The target is a bacterial DUF4180 domain-containing protein: MNITVNEKDGSRVAVISSDSLIIKNVDDALDLLADVHYNHGCDKMLVRKENIVEDFFELSTRLAGEILQKYTNYQMAIAIVGEFGSYNSKSLNDFIYECNQGKKIVFRSTEEEALEALHSID

The starting binder is a nanobody: EVQLVESGGGLVQPGRSLTLSCAASGFTISDYSSGWYRQAPGKQRELVAAIRGSSTNYADSVKGRFTISRDNAKNSIYLQMNSLRPEDTALYYCAAYKVGEGRLYDYWGQGTQVTVSS

The two are predicted to dock like this:
């Protein structure tokens, strides 16, 4: 796993790169949040869909709800980059739409769009 | 009670060395990720050096000059600061964090002042 910092006008985004799963459960997500915050000085992160366990995108597991509530509680903004239409899930599509109406939890198709969204926060 | 207590700060001339110590009580420091952070007046707090297990991480501004270490028998971490510069002037904090059972645990010391000046 590699973490680089993208900086624009004082806004700092931790860009997460890995060939493997990073977020498999709540504790993994909090480990990443703590690393981003304590070791990289960031309160915004960009994660690729491929680095998140598929159960996250199955809302009936409640994994997305729990992880994203923890991220909200610890004031960590997150963008998830990937293609989400292939799941063919109305509940996931509705969830993504609801998140994307705000600023702190966003789903985007490209890293460039995700960075733009994250750097627009406060 | 859980505590982190920093010591070893002071006034030193540029180019000199200083060693900071952080003694943990009420918990086992080696079970945590831990490190040193600093805050200069009017600036945000920043990472200086971190240690977890055998892995270490350093801010670019201190690489090659500062060394973090841990002594498990003394339940302490240390920061060896060599070739000090005026821009290293700051309040230096020790902190430790751990994740478990859906929670983030963290502890912070009160800080020790390092002033690098002629």
């Amino acid at each position: 796993m590699n973490i680089t910092v993208n900086e624009k006008d004082g806004s700092r985004v931790a860009v997460i790169s890995s060939d493997s799963l990073i977020i498999k459960n709540v504790d993994d997500a909090l480990d990443l949040l703590a690393d981003v915050h304590y070791n990289h000085g960031c309160d915004k992160m960009l994660v690729r869909k491929e680095n998140i366990v598929e159960d996250f995108f199955e809302l009936s597991t409640r994994l997305a709800g729990e992880i994203l509530q923890k991220y909200t509680n610890y004031q960590m903004a997150i963008a998830i980059v990937g293609e989400f239409g292939s799941y063919n899930s109305k509940s996931l599509n509705d969830f993504i739409y609801e998140c994307n109406q705000g600023k702190k939890i966003v789903f985007r198709s490209t890293e460039e769009e995700a960075l733009e969204a994250l750097h627009s926060i406060d | 009670e859980v505590q982190l207590v920093e010591s070893g700060g002071g006034l030193v001339q540029p180019g000199r060395s200083l060693t900071l110590s952080c003694a943990a009580s009420g918990f086992t420091i080696s079970d945590y990720s831990s490190g040193w952070y600093r805050q200069a007046p009017g600036k945000q707090r920043e990472l200086v050096a971190a240690i977890r297990g055998s892995s270490t991480n350093y801010a670019d501004s201190v690489k090659g000059r500062f060394t973090i270490s841990r002594d498990n028998a003394k339940n302490s971490i240390y920061l060896q600061m060599n070739s000090l510069r005026p821009e290293d002037t700051a309040l230096y904090y020790c902190a430790a964090y751990k994740v478990g059972e859906g929670r983030l645990y963290d502890y912070w010391g009160q800080g020790t002042q390092v002033t690098v000046s002629s």

Numbering runs sequentially along each chain, not by an antibody scheme. The target site is mostly helical, with acidic Asp27, Asp31 and Asp35, nonpolar Leu30 and Ala34, and Tyr38, Asn39, His40, Lys70 and Tyr74. The binder engages it mainly through CDR3, helped by framework residues Tyr37, Leu47 and Trp108.

Every structure and change in binding here is predicted rather than measured. Each design mutates the parent sequence, meaning the best binder so far.

## Design 1: Tyr97Ala

In CDR3, Tyr97 rests against target Ala34 and Tyr38 and hydrogen-bonds to Asn39. The Tyr97Ala variant is predicted to bind less tightly than the parent sequence. Alanine keeps only the Tyr38 contact, and although binder Arg52 now meets target Asn39, this apparently cannot replace the ring and hydroxyl.

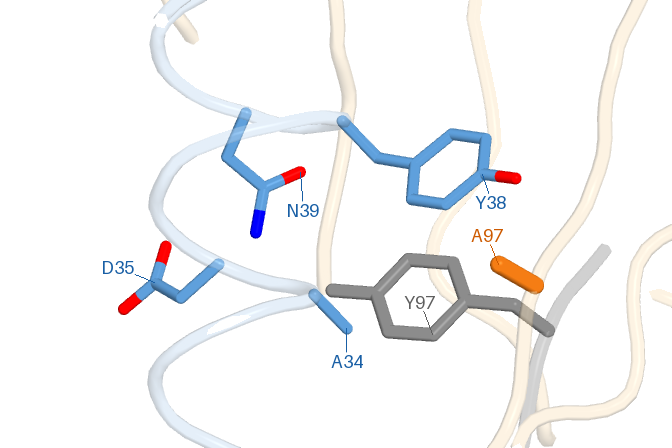
Tyr97Ala beside target Ala34, Asp35, Tyr38 and Asn39, with the old side chain gray, the new one orange and target residues blue. Only one of the repeated predictions is pictured each time, with dashes for its possible hydrogen bonds; some don't hold up in repeat predictions, and the text doesn't count them.

## Design 2: Glu101Ser

Glu101 in CDR3 hydrogen-bonds to target Asp27 through its backbone. Computed for Glu101Ser: essentially unaltered binding. Serine makes the same bond, suggesting that the side chain matters little. The parent sequence keeps glutamate.

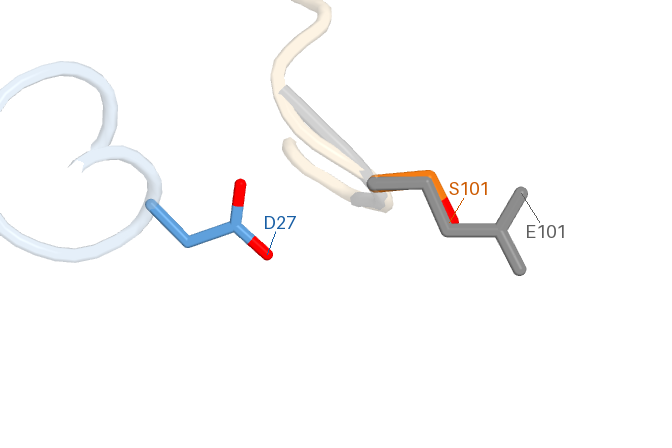
Glu101Ser beside target Asp27.

## Design 3: Tyr97Pro + Glu101Asp

Tyr97 contacts target Ala34, Tyr38 and Asn39, while the Glu101 backbone bonds to target Asp27. Set against the parent sequence, the variant is predicted to bind far more weakly. Asp101 retains its bond, and Pro97 reaches Ala34 and Tyr38 but not Asn39. Proline may also strain the base of CDR3, though its effect is not isolated.

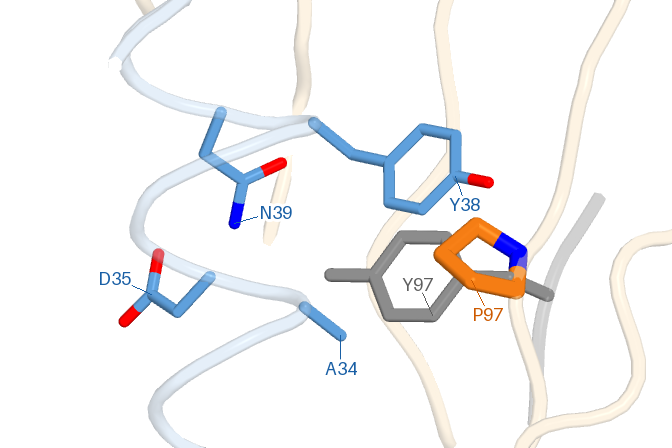
Tyr97Pro beside target Ala34, Asp35, Tyr38 and Asn39.

## Design 4: Arg52Lys

Arg52 in CDR2 only grazes target Asp31. The modelled Arg52Lys complex is tighter than that of the parent sequence. The shorter lysine forms a salt bridge with target Asp35, and gaining a steady polar partner may be what helps. Lys52 is carried forward.

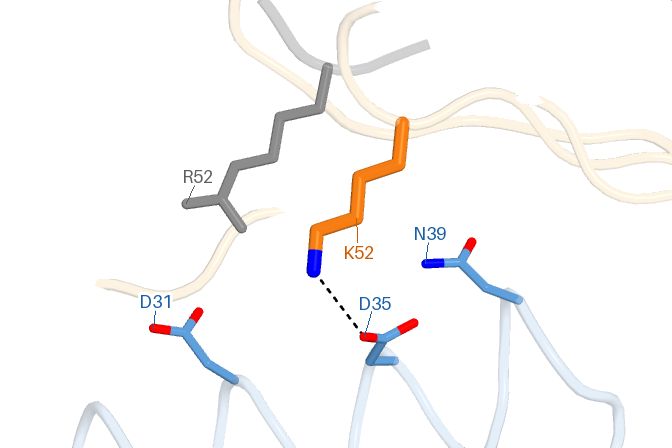
Arg52Lys beside target Asp31, Asp35 and Asn39.

## Design 5: Tyr97Ile + Glu101Leu

Tyr97 spans target Ala34, Tyr38 and Asn39, and Glu101 offers its backbone to target Asp27. Computed for this pair: weaker binding. Leu101 keeps that bond, and the binder's Leu104 backbone picks one up with target Tyr74. However, Ile97 touches only target Tyr38 and the Lys52 salt bridge disappears. A branched aliphatic group probably lacks tyrosine's reach.

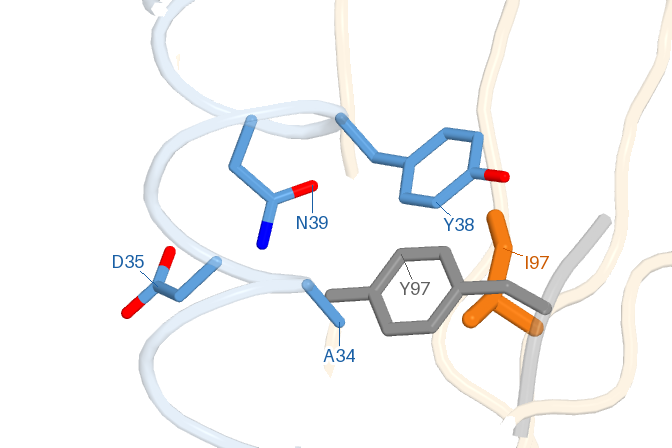
Tyr97Ile beside target Ala34, Asp35, Tyr38 and Asn39.

## Design 6: Tyr97Arg + Gly102Phe

Tyr97 lies on target Ala34 and Tyr38, while the backbone of Gly102 in CDR3 bonds to target Asp27 and Lys70. Relative to the parent sequence, predicted binding is far weaker. The binder cannot be placed reliably, so contacts offer no explanation.

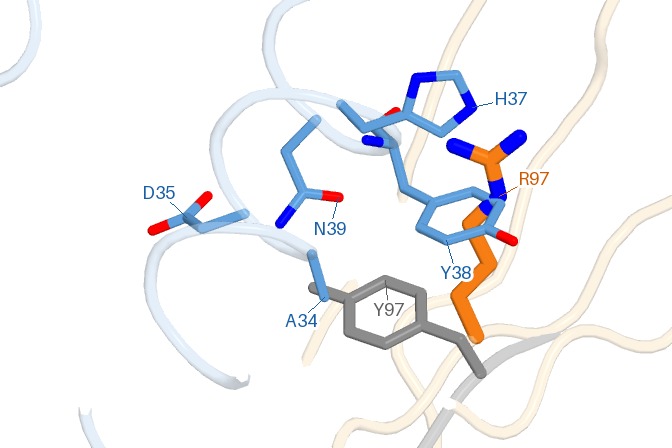
Tyr97Arg, overlaid on the parent's pose, beside target Ala34, Asp35, His37, Tyr38 and Asn39.

## Design 7: Asn57Leu

Asn57 in CDR2 hydrogen-bonds to the backbone of target Asn39. The Asn57Leu variant is expected to bind about as tightly as the parent sequence and is not kept. Leucine leans on Asn39 instead, and the Leu104 backbone bonds to target Tyr74. Binder Ala50 loses its Asn39 contact and Lys52 its salt bridge, so either these changes cancel or the bridge is worth little alone.

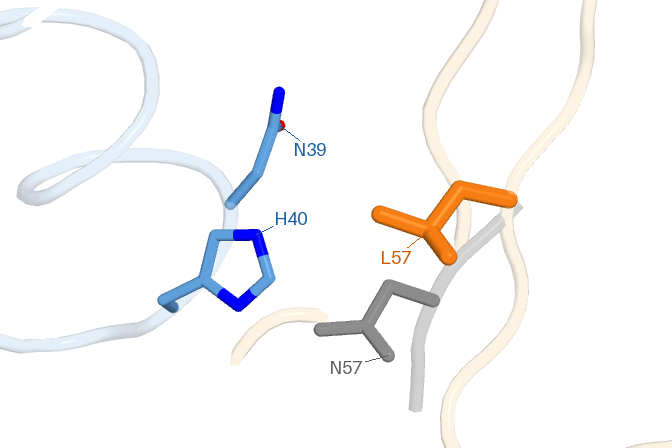
Asn57Leu beside target Asn39 and His40.

## Design 8: Ala50His

Ala50 in CDR2 sits against target Asn39. Computed for Ala50His: weaker binding. Histidine still touches Asn39, while Leu104 gains its backbone bond to target Tyr74 and Lys52 loses its bridge. That same exchange is tolerated in design 7, so histidine's bulk may be the problem.

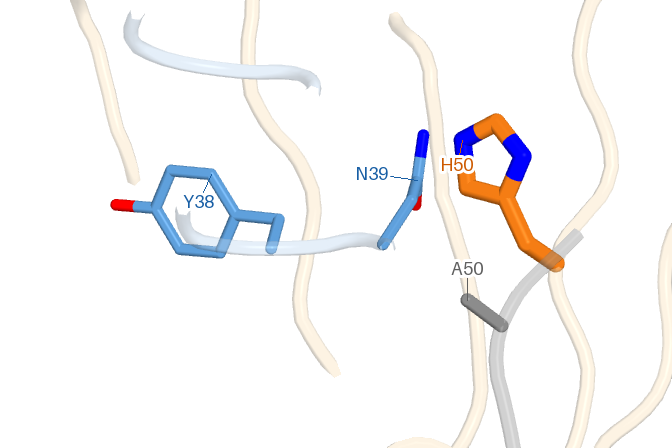
Ala50His beside target Tyr38 and Asn39.

## Design 9: Lys52Gly + Tyr97Val

Lys52 pairs with target Asp35, and Tyr97 contacts target Ala34, Tyr38 and Asn39. Compared with the parent sequence, the variant is predicted to bind far more weakly. Gly52 has no lasting contact and Val97 reaches only Tyr38, so shortening both side chains probably leaves this helix poorly held.

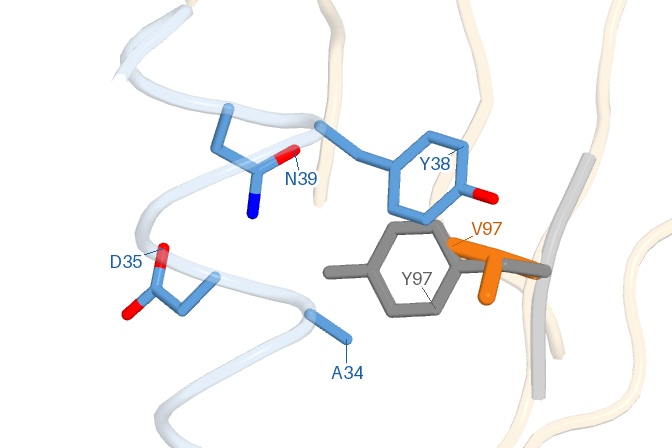
Tyr97Val beside target Ala34, Asp35, Tyr38 and Asn39.

## Design 10: Lys52His + Leu104Ile

Lys52 bridges to target Asp35, and Leu104 in CDR3 lies against target Tyr38 and Tyr74. The modelled complex is tighter than that of the parent sequence. His52 touches and hydrogen-bonds to target Asn39. Ile104 settles against target Leu30, Ala34 and Tyr74, with a backbone bond to Tyr74. Better polar pairing, better nonpolar fit or both could be responsible. Both mutations are carried forward.

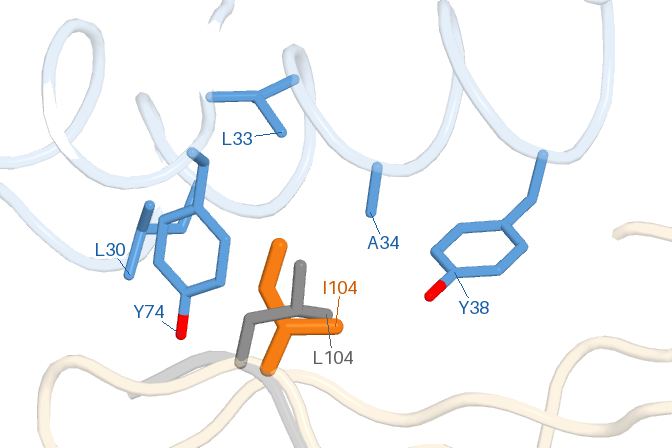
Leu104Ile beside target Leu30, Leu33, Ala34, Tyr38 and Tyr74.

## Design 11: Tyr97Phe + Asp106Trp

Tyr97 hydrogen-bonds to target Asn39, and Asp106 in CDR3 to target Tyr38, which both residues touch. Computed for this pair: far weaker binding. No dependable binding geometry emerges. Both mutations remove hydrogen-bonding oxygens and tryptophan adds bulk, but the cause remains unresolved.

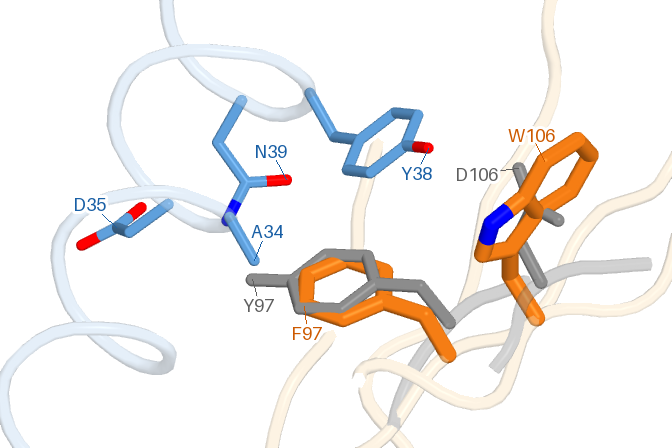
Tyr97Phe + Asp106Trp beside target Ala34, Asp35, Tyr38 and Asn39.

## Design 12: His52Gln + Arg103Trp

His52 bonds to target Asn39, while Arg103 in CDR3 merely brushes target Asp27, Leu30 and Tyr74. Against the parent sequence, predicted binding is weaker. Gln52 finds no stable partner, and Trp103 only skims the same residues plus target Lys70. Losing the histidine contact plausibly contributes.

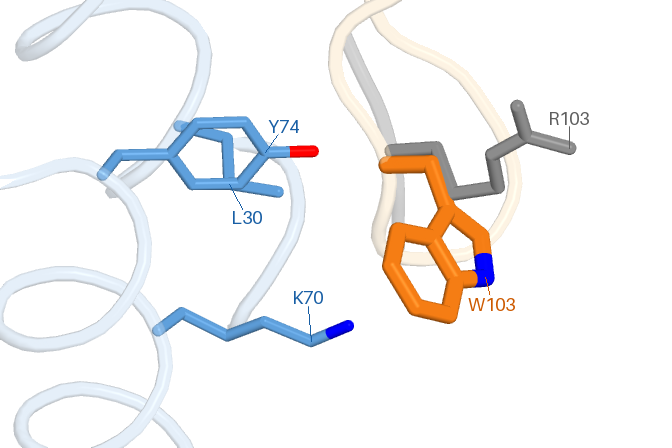
Arg103Trp beside target Leu30, Lys70 and Tyr74.

## Design 13: Gly102Ala + Ile104Pro

The Gly102 backbone bonds to target Asp27 and Lys70, and Ile104 covers target Leu30, Ala34 and Tyr74. The variant is predicted to bind far less tightly than the parent sequence. Its placement is uncertain, leaving no contacts to interpret. Both mutations restrict the backbone and might distort CDR3.

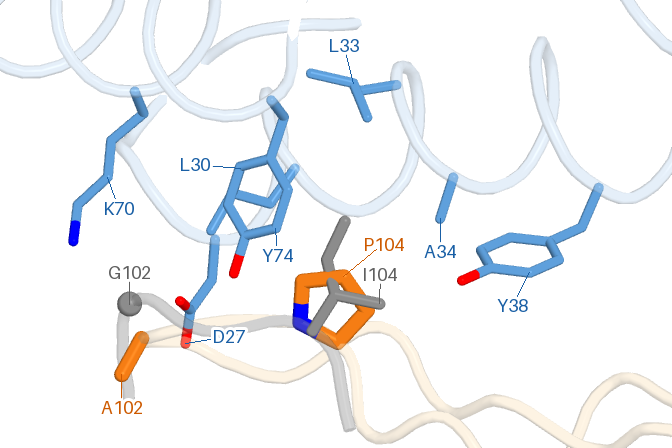
Gly102Ala + Ile104Pro, overlaid on the parent's pose, beside target Asp27, Leu30, Ala34, Lys70 and Tyr74.

## Design 14: Tyr97Arg

Tyr97 again starts in contact with target Ala34, Tyr38 and Asn39. Computed for Tyr97Arg alone: far weaker binding. Arginine keeps Ala34 and Tyr38 but misses Asn39, and the binder shifts. Leu47 leaves target His40, while target Asn39 also loses its contact with Ala50 and its bond to His52. Tyrosine may therefore help position its neighbors.

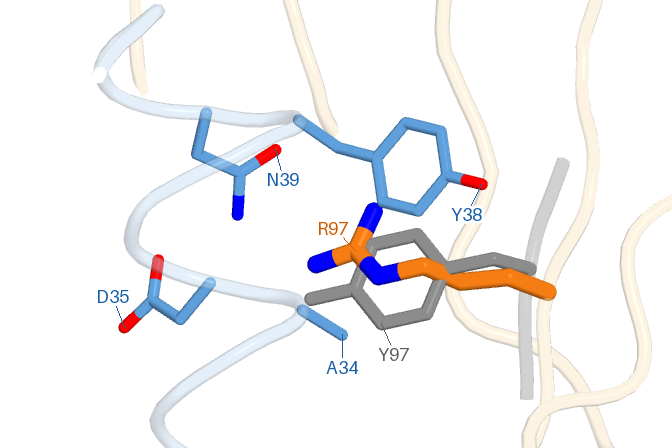
Tyr97Arg beside target Ala34, Asp35, Tyr38 and Asn39.

## Design 15: Asn57Gln + Val99Arg

Asn57 bonds to the target Asn39 backbone, and Val99 in CDR3 nestles against target Asp27, Leu30 and Asp31. Next to the parent sequence, the variant is expected to bind more weakly. Both positions keep their contacts, and Arg99 adds salt bridges to Asp27 and Asp31. Yet Leu47, Ala50 and His52 lose their packing around target Asn39 and His40, perhaps the price of accommodating longer side chains.

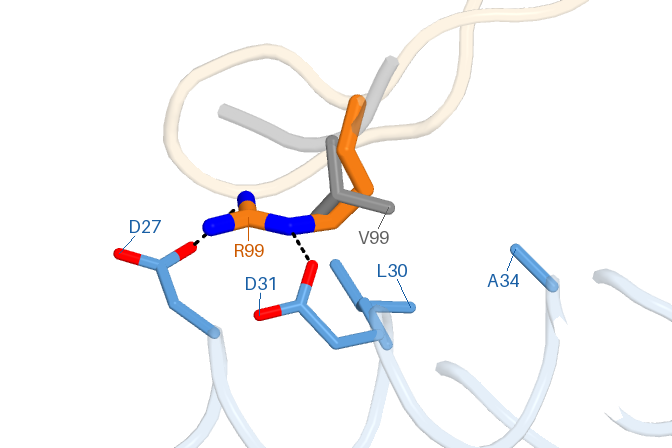
Val99Arg beside target Asp27, Leu30, Asp31 and Ala34.

## Design 16: Val99Lys + Gly100Val

Val99 touches target Asp27, Leu30 and Asp31, while neighboring Gly100 scarcely reaches Asp27. The modelled complex is far weaker than that of the parent sequence. Lys99 bridges to both aspartates and keeps Leu30, and Ile104 gains target Tyr38. However, Val100 makes no steady contact, His52 leaves target Asn39, and Glu101 loses its backbone bond to target Asp27. Either mutation could be reshaping the loop.

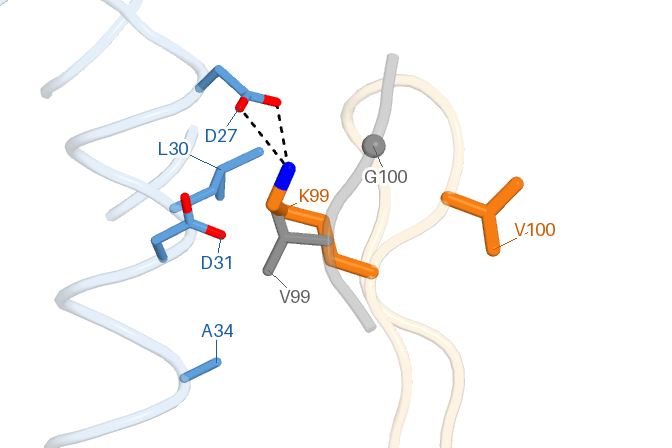
Val99Lys + Gly100Val beside target Asp27, Leu30, Asp31 and Ala34.

## What the predictions favor

The best binder is design 10, which differs from the start by Arg52His + Leu104Ile and is predicted to bind far more tightly, with a confidently modelled interface: EVQLVESGGGLVQPGRSLTLSCAASGFTISDYSSGWYRQAPGKQRELVAAIHGSSTNYADSVKGRFTISRDNAKNSIYLQMNSLRPEDTALYYCAAYKVGEGRIYDYWGQGTQVTVSS

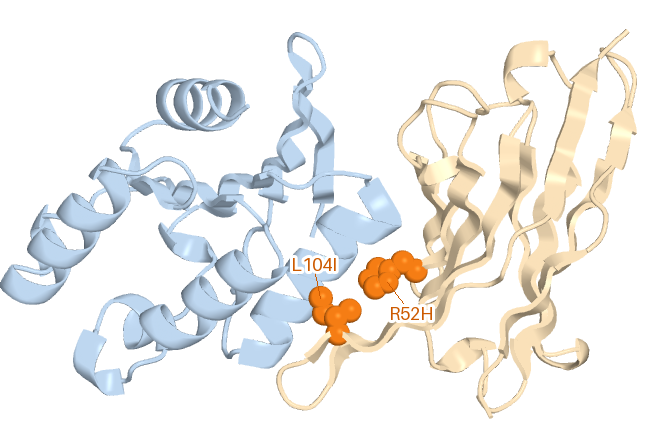
The whole final complex, with the target pale blue, the binder pale orange and the Arg52His + Leu104Ile side chains as orange spheres.

The predictions favor tyrosine at binder position 97, where it covers target Ala34 and Tyr38 and bonds to Asn39. Every design replacing it fares worse. Around target Asn39, they favor a small Ala50 and a polar partner at 52, with histidine doing best when paired with Ile104. Compact nonpolar side chains at 99 and 104 cover target Leu30, while binder Tyr37 and Asp106 hydrogen-bond to target Tyr38.

Positions 101 and 102 work through their backbones. Serine is tolerated at 101, as is leucine at 57. Keeping Gly100 and Gly102 looks safer, although neither is mutated alone. The predictions disfavor bulk at 50 and the combinations that put proline in CDR3, tryptophan at 103 or 106, or a long cation at 99. New salt bridges to this acidic surface do not appear to repay lost contacts around target Asn39.